Q: What surface of the target does the binder cover?

A: The nanobody covers a mostly helical face of tRNA 2-thiouridine synthesizing protein A from Rhodospirillaceae, where a hydrophobic patch lies among charged side chains. No binding is measured here; every structure and outcome comes from prediction.

Q: Here is the target: MTATDPPNADRTADRVLDARDLRCPLPVLRARKVLVGMEAGAVLEVCANDPASVEDFRRFCEQGAADLVAQHAEGDGLYRHWLRRRPA

And here is the starting binder: QVQLQESGGGLVQAGGSLRLSCAASAAGRTLLYLGWYRQAPGKERAAAAAAYFGGGIYAADSVKGRFTISRDNAKNTVYLQMNSLKPEDTAVYYCAAVIDEDDDRLYWGQGTQVTVSS

This is the structural model for those sequences.
Amino acid sequence: MTATDPPNADRTADRVLDARDLRCPLPVLRARKVLVGMEAGAVLEVCANDPASVEDFRRFCEQGAADLVAQHAEGDGLYRHWLRRRPA
Amino acid sequence: QVQLQESGGGLVQAGGSLRLSCAASAAGRTLLYLGWYRQAPGKERAAAAAAYFGGGIYAADSVKGRFTISRDNAKNTVYLQMNSLKPEDTAVYYCAAVIDEDDDRLYWGQGTQVTVSS
């Protein structure tokens, strides 16, 4: 799987959520809780190892919950998702 | 204890409709997600449609346009309206829930059989 644009490996995030070992929809639900507490425009990086997280985060953002900045599949079962907190 | 009660399954002819309902009893805890998964014979259980109680819905590509999910937040209940049913929709349909206070696991119902005859 190829994510969106390959990121700089250290793409800037204001906060990191470790959601490895959680199956979908749990990473998305945890990310929603974290995003509510962040400033508008701030970026959350989510680390997941469930391959379903790619589609799950894409659909989460398509419905307006956050802006999808990037996704990257690391090739070893790790997936990284960058989400921007939307204005209230 | 979280309890999920599914209803509405049954036998229906192709082209027909069924309405599934899933009521969650969470005893004062906060429901984050309530969704429908299905498992057809010989296949893995997969998400069909779901509602996020913070907003948003999901529907798998195979059911888009035919299945509609709706929710009643006051009753912690979701409904799955299944129209234009096809034999390949035959499966056990399971309700699954996530609770805010316990958001590291899914809670599952017992399942309800939907059989679509040709």
């Amino acid at each position: 799987m190829t994510a969106t644009d390959p990121p700089n490996a250290d793409r800037t995030a204001d906060r990191v959520l470790d959601a490895r070992d959680l199956r979908c929809p749990l990473p998305v639900l945890r990310a929603r809780k974290v995003l509510v507490g962040m400033e508008a425009g701030a970026v959350l990086e989510v680390c997941a190892n469930d391959p379903a997280s790619v589609e799950d985060f894409r659909r989460f953002c398509e419905q307006g919950a956050a802006d999808l900045v990037a996704q990257h599949a690391e090739g070893d079962g790790l997936y990284r998702h960058w989400l921007r907190r939307r204005p209230a | 204890q979280v309890q999920l009660q599914e209803s509405g399954g049954g036998l229906v002819q192709a082209g027909g409709s069924l309405r599934l309902s899933c009521a969650a009893s969470a005893a004062g805890r906060t429901l984050l997600y309530l969704g429908w998964y299905r498992q057809a014979p010989g296949k893995e259980r997969a998400a069909a449609a779901a509602a996020y109680f913070g907003g948003g819905i999901y529907a798998a590509d195979s059911v888009k346009g035919r299945f509609t999910i709706s929710r009643d937040n006051a009753k912690n209940t979701v409904y799955l309206q299944m129209n234009s049913l096809k034999p390949e929709d035959t499966a056990v349909y399971y309700c699954a829930a996530v609770i805010d206070e316990d958001d590291d696991r899914l809670y599952w119902g017992q399942g309800t059989q939907v059989t679509v005859s040709s």

Numbering runs sequentially along each chain, with no antibody scheme. Does Gly54Pro + Leu106Ile make the binder bind better?

A: Yes, predicted binding goes up. In CDR3, Ile106 keeps the contact with target Pro25 and adds Leu26. In CDR2, Pro54 retains the backbone hydrogen bond to target Arg32 and may stiffen the loop. Either replacement could be responsible, and this mutant becomes the parent sequence, the best so far.

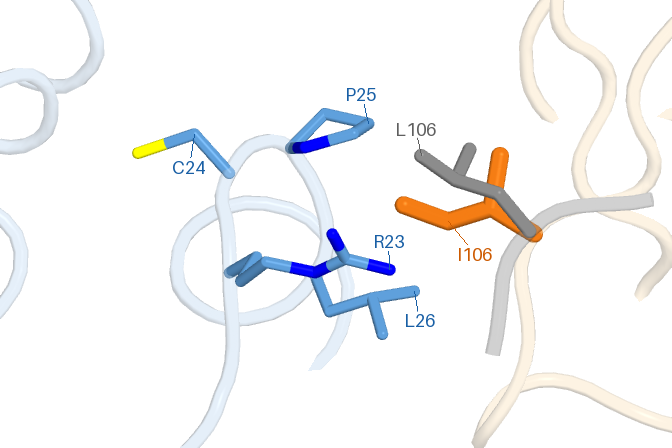
Leu106Ile beside target Pro25 and Leu26, with the old side chain gray, the new one orange and target residues blue. Throughout, dashed lines are the polar contacts of just the one model drawn; the description keeps to bonds found in a majority of the models.

Q: Is the Asp104Ser mutant a better binder than the parent sequence?

A: No, they are predicted to be on par. Asp104 only grazes target Leu26 and Arg30, whereas serine hydrogen-bonds to Arg30. Binder Glu101 gains contacts too, but binder Asp100 and Asp103 lose their salt bridges, so the changes may cancel. The parent sequence stays.

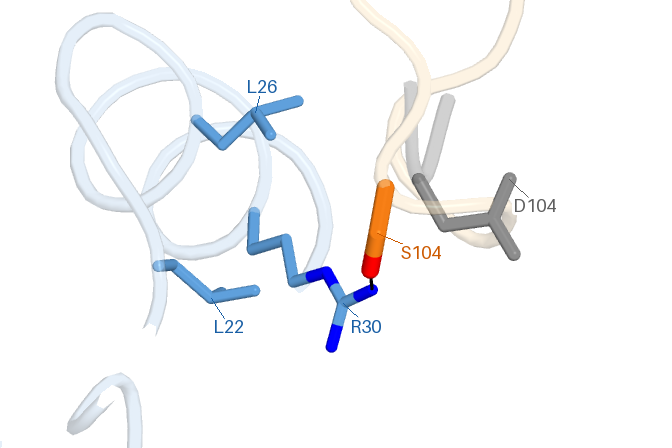
Asp104Ser with target Leu22, Leu26 and Arg30.

Q: Does Asp104Arg + Ile106Met undermine what the parent sequence does well?

A: Yes, the prediction is weaker binding. Arg104 reaches target Leu22 but puts a positive charge near Arg30, while Met106 holds target Pro25 and lets go of Leu26. Both repulsion and lost packing could contribute.

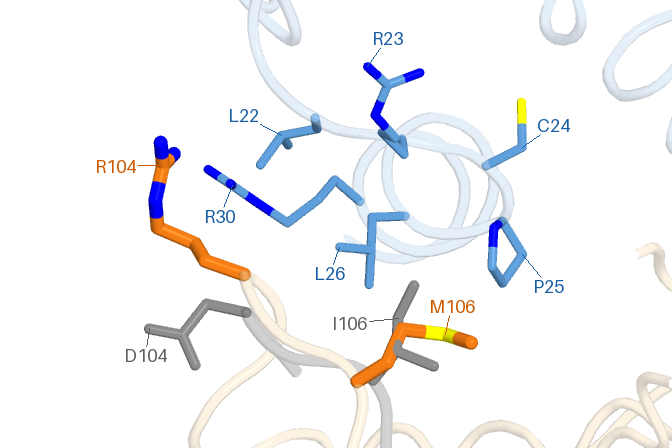
Asp104Arg + Ile106Met with target Leu22, Pro25, Leu26 and Arg30.

Q: After Tyr33His + Tyr58Gln, is binding more or less avid?

A: Apparently neither; modelled binding looks unchanged. In CDR1, the smaller His33 keeps target Pro25 but loses Leu29. In CDR2, Gln58 keeps target Arg59 and adds Gln63, perhaps compensating. Neither is carried forward.

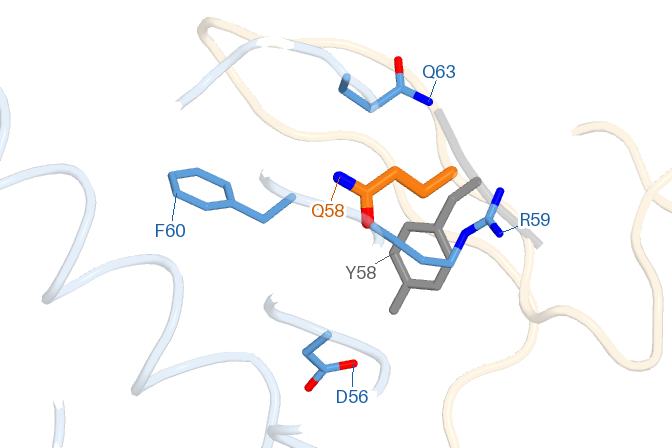
Tyr58Gln with target Arg59, Phe60 and Gln63.

Q: Would binding be better or worse after Tyr52Ile + Gly56Tyr + Val98Phe?

A: Far worse, by prediction, and the binder cannot be placed reliably. In the parent sequence, Tyr52 lies against target Val28 and Leu29, Val98 against Leu26 and Leu29, and the Gly56 backbone bonds to Gln63. Removing one ring and inserting two others may spoil that fit.

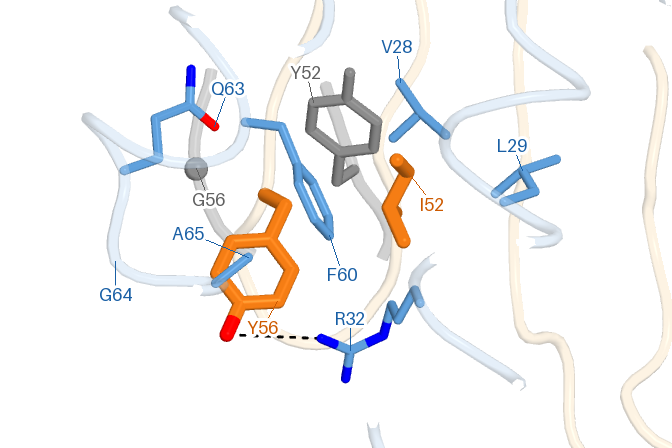
Tyr52Ile + Gly56Tyr with target Val28, Leu29 and Gln63.

Q: Is Leu32Phe + Asp104Gly bad news for binding?

A: Yes, predicted binding suffers. Phe32 keeps target Leu29 and adds Arg32, while position 104 still barely meets the target. The contacts do not explain the drop.

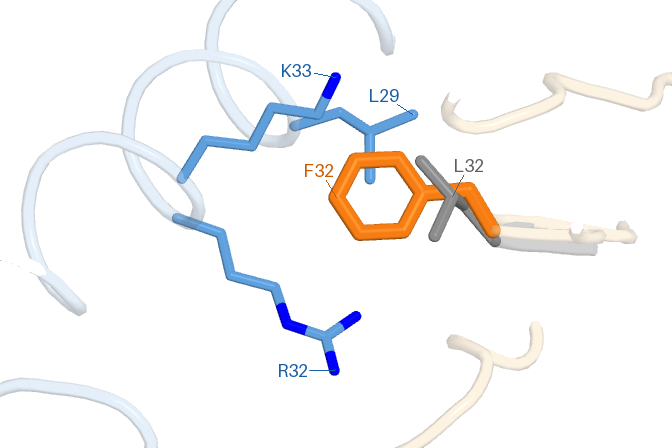
Leu32Phe with target Leu29, Arg32 and Lys33.

Q: Does Asp104Pro + Ile106Leu improve binding?

A: No, it is predicted to bind much worse. Pro104 rests against target Arg30, but Leu106 gives up target Leu26, and binder Asp100 and Asp103 lose their salt bridges. Asp104Ser sheds those bridges harmlessly, so lost packing or a proline-constrained CDR3 seems more likely.

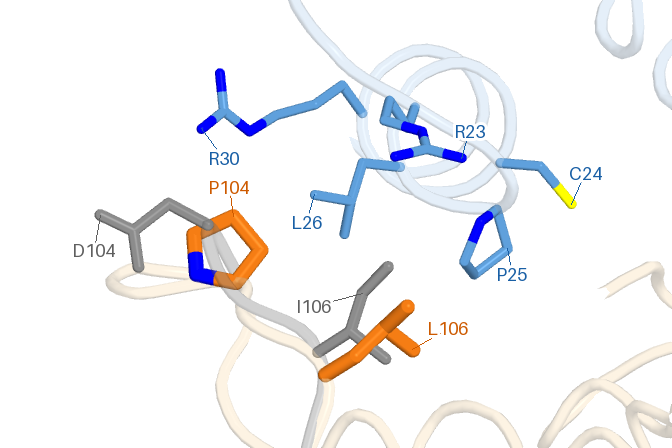
Asp104Pro + Ile106Leu with target Pro25, Leu26 and Arg30.

Q: Is Tyr33Ile + Arg105Leu a better binder than the parent sequence?

A: No, it is a far poorer one in the prediction, with no dependable binding position. The Tyr33 ring normally covers target Pro25 and Leu29, which branched isoleucine may do badly. Arg105 only brushes target Leu26, though it could matter for loop shape.

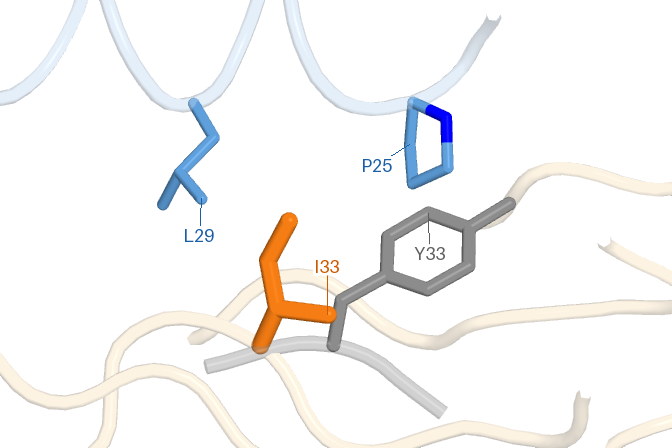
Tyr33Ile with target Pro25 and Leu29.

Q: Does Gly56Pro + Ile57Ala + Tyr58Ile undermine the parent sequence?

A: No, it builds on it, with stronger predicted binding. Positions 56 and 57 give up backbone hydrogen bonds to target Gln63, and Ala57 makes no lasting contact. However, Pro56 nestles against target Phe60 and Gln63, and Ile58 touches Gln63 as well as Arg59. The added nonpolar packing may outweigh the lost bonds. All three enter the parent sequence.

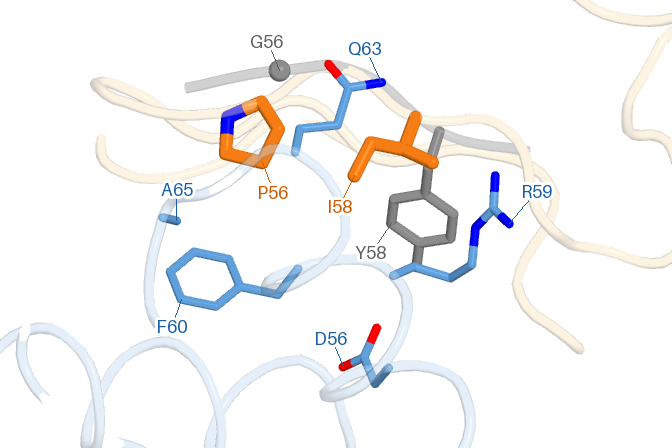
Gly56Pro + Tyr58Ile with target Arg59, Phe60 and Gln63.

Q: After Tyr52Arg + Asp103Leu + Asp104Gly, is binding more or less avid?

A: Much less avid, the prediction suggests. Tyr52 by now spans target Val28, Leu29 and Phe60, whereas arginine only skims Arg32 and Gln63. Leu103 still contacts target Arg30 and Lys33 but cannot form salt bridges, and Gly104 remains peripheral. Uncovering the hydrophobic patch is a plausible cause.

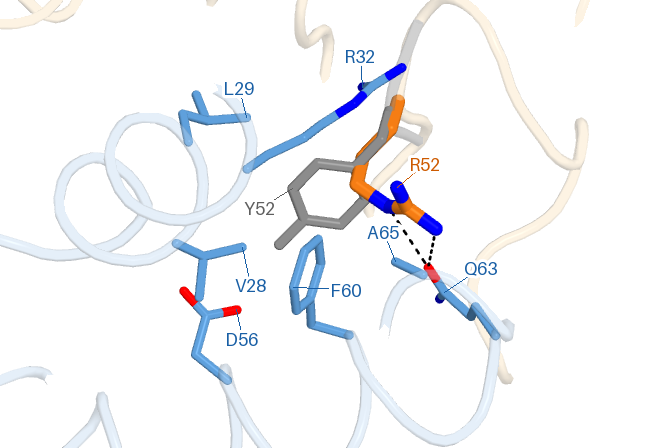
Tyr52Arg with target Val28, Leu29, Arg32, Phe60 and Gln63.

Q: Would binding be better or worse after Tyr33Ser + Pro56Lys + Ile58Arg?

A: Far worse, as modelled, with no convincing arrangement of the complex. Serine is probably too small to cover target Pro25 and Leu29. The other replacements swap nonpolar side chains for positive charges near target Arg59, which could repel them.

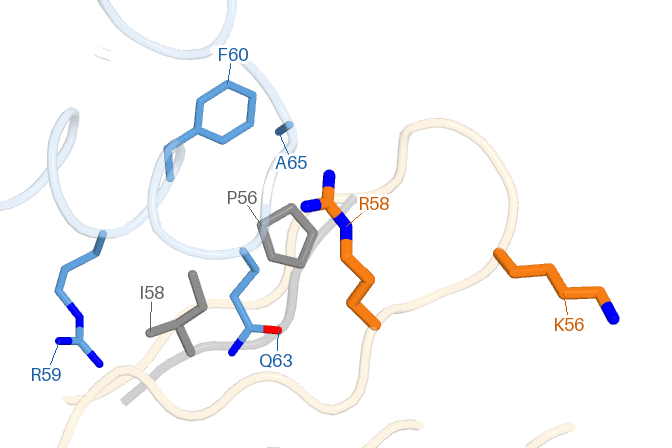
Pro56Lys + Ile58Arg, laid onto the parent sequence's pose, with target Arg59, Phe60 and Gln63.

Q: Is Arg105Gly + Ile106Leu bad news for binding?

A: Yes, computed binding falls. Gly105 loses its faint contact with target Leu26, and Leu106 again touches only Pro25. Binder Tyr37 also loses its hydrogen bond to the target Cys24 backbone. A new salt bridge from binder Asp104 to target Arg30 apparently does not compensate.

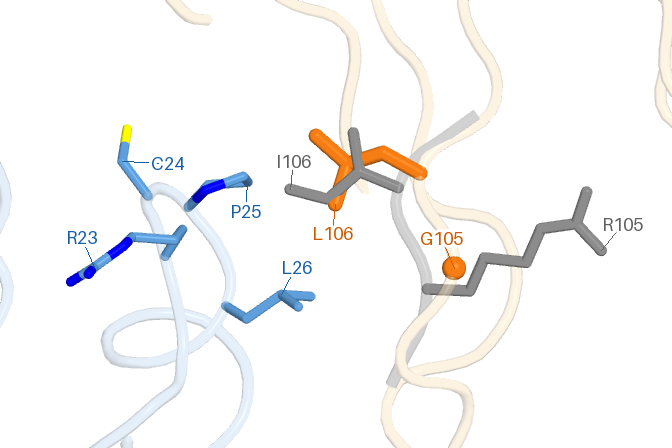
Arg105Gly + Ile106Leu with target Cys24, Pro25 and Leu26.

Q: Does Tyr52Gly + Val98Asn make the binder bind better?

A: No, predicted binding drops sharply, and the binder's placement becomes uncertain. Glycine removes the ring covering target Val28, Leu29 and Phe60, while asparagine puts a polar group where valine meets Leu26 and Leu29. Both probably deprive the patch of nonpolar partners.

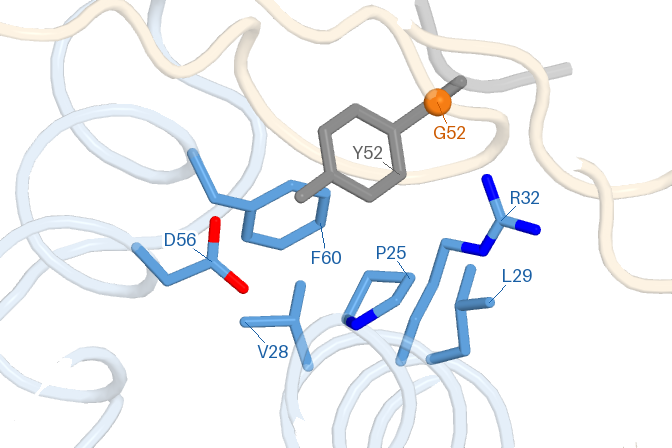
Tyr52Gly, laid onto the parent sequence's pose, with target Val28, Leu29 and Phe60.

Q: Is the Ile58Tyr mutant a better binder than the parent sequence?

A: Yes, it is predicted to be the better binder. Tyrosine keeps target Arg59 and drops Gln63; an aromatic ring against arginine may be worth more than the extra contact. This reversal suggests that the earlier CDR2 gain comes from Gly56Pro, Ile57Ala or both. Tyr58 rejoins the parent sequence.

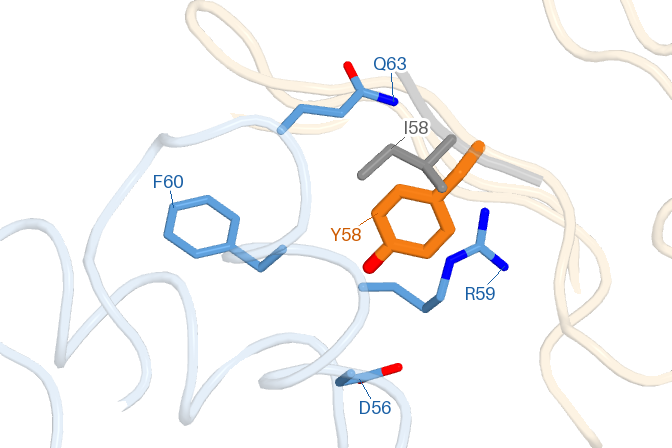
Ile58Tyr with target Arg59, Phe60 and Gln63.

Q: Does Pro54Tyr + Tyr58Gln undermine the parent sequence?

A: Yes, severely, according to the prediction. Tyr54 keeps the backbone bond to target Arg32, and Gln58 keeps Arg59 while adding a hydrogen bond to Gln63. But binder Tyr52 and Pro56 both leave target Phe60, suggesting a shifted CDR2. An earlier mutant tolerates Gln58, which casts suspicion on Pro54Tyr, though the background differs.

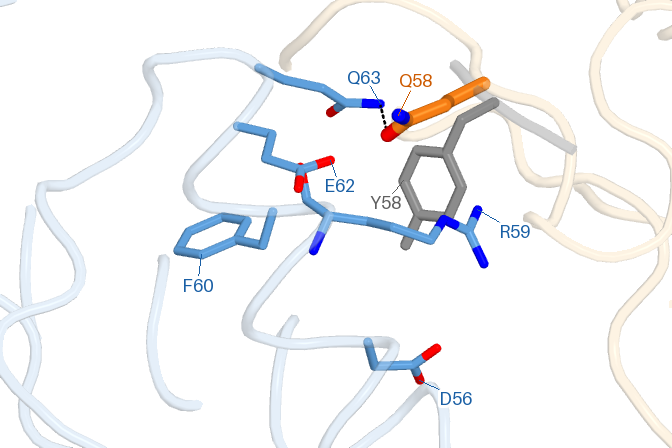
Tyr58Gln with target Arg59, Phe60 and Gln63.

Q: After Tyr33Phe + Ala57Ile, is binding more or less avid?

A: Neither; predicted binding is about the same. Phe33 covers target Pro25 and Leu29 as tyrosine does, so the hydroxyl looks dispensable. Ile57 regains the backbone hydrogen bond to target Gln63 without evident benefit. The parent sequence stays.

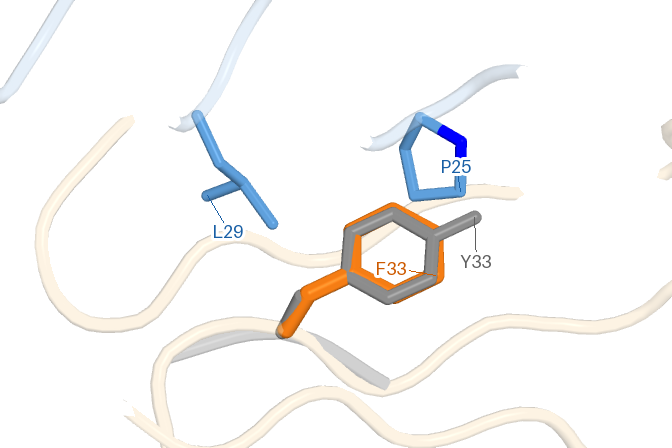
Tyr33Phe with target Pro25 and Leu29.

Q: Would binding be better or worse after Leu32Met + Tyr52Asp + Pro56Asn?

A: Far worse, in the prediction. Met32 keeps target Leu29 and adds Lys33. Asp52 forms a salt bridge with target Arg32 but abandons Val28, Leu29 and Phe60, and Asn56 keeps Gln63 while losing Phe60. Charge pairing seems a poor substitute for that packing.

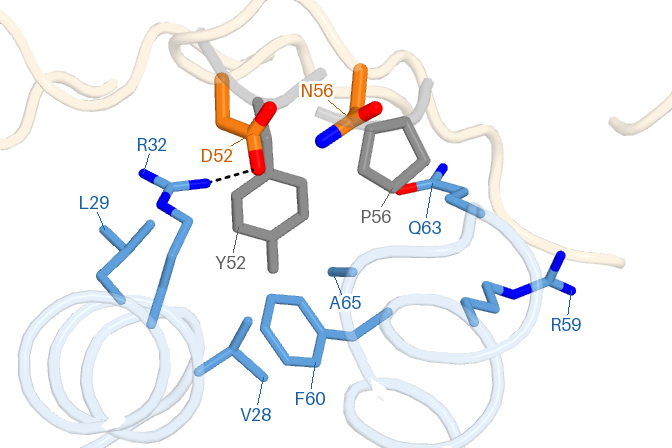
Tyr52Asp + Pro56Asn with target Val28, Leu29, Arg32, Phe60 and Gln63.

Q: Which design is best overall?

A: The one carrying Gly54Pro + Gly56Pro + Ile57Ala + Leu106Ile, predicted to bind far better than the start, with a confidently modelled interface. Its sequence is: QVQLQESGGGLVQAGGSLRLSCAASAAGRTLLYLGWYRQAPGKERAAAAAAYFPGPAYAADSVKGRFTISRDNAKNTVYLQMNSLKPEDTAVYYCAAVIDEDDDRIYWGQGTQVTVSS

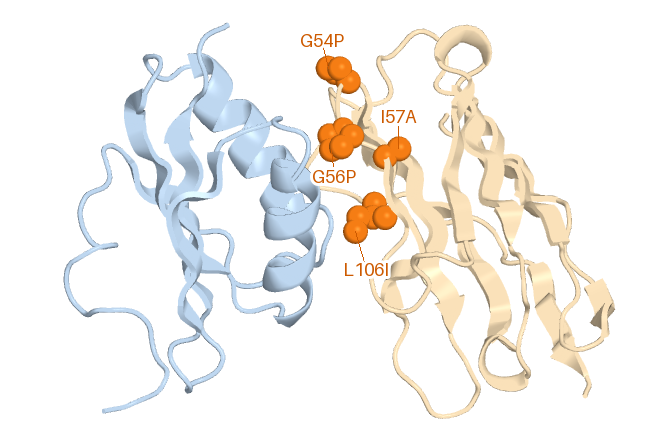
The final complex, with the target pale blue, the binder pale orange and side chains that differ from the start as orange spheres.

Q: What does this target want from a binder?

A: The predictions favor nonpolar cover for target Pro25, Leu26, Val28, Leu29 and Phe60. On the binder, that means tyrosine at 52, a ring at 33, compact aliphatic side chains at 32 and 98, and isoleucine at 106 to reach Leu26. In CDR2 they favor prolines at 54 and 56, and tyrosine over isoleucine at 58, against target Arg59. Most of these preferences are inferred from combined replacements.

Around that patch, binder Asp61 pairs with target Arg58 and Arg59, and binder Asp103 with target Lys33, but extra salt bridges do not reliably improve predicted binding. The predictions argue against removing the Tyr52 ring, putting polar groups on the hydrophobic patch, or bringing positive charges near target Arg30 and Arg59.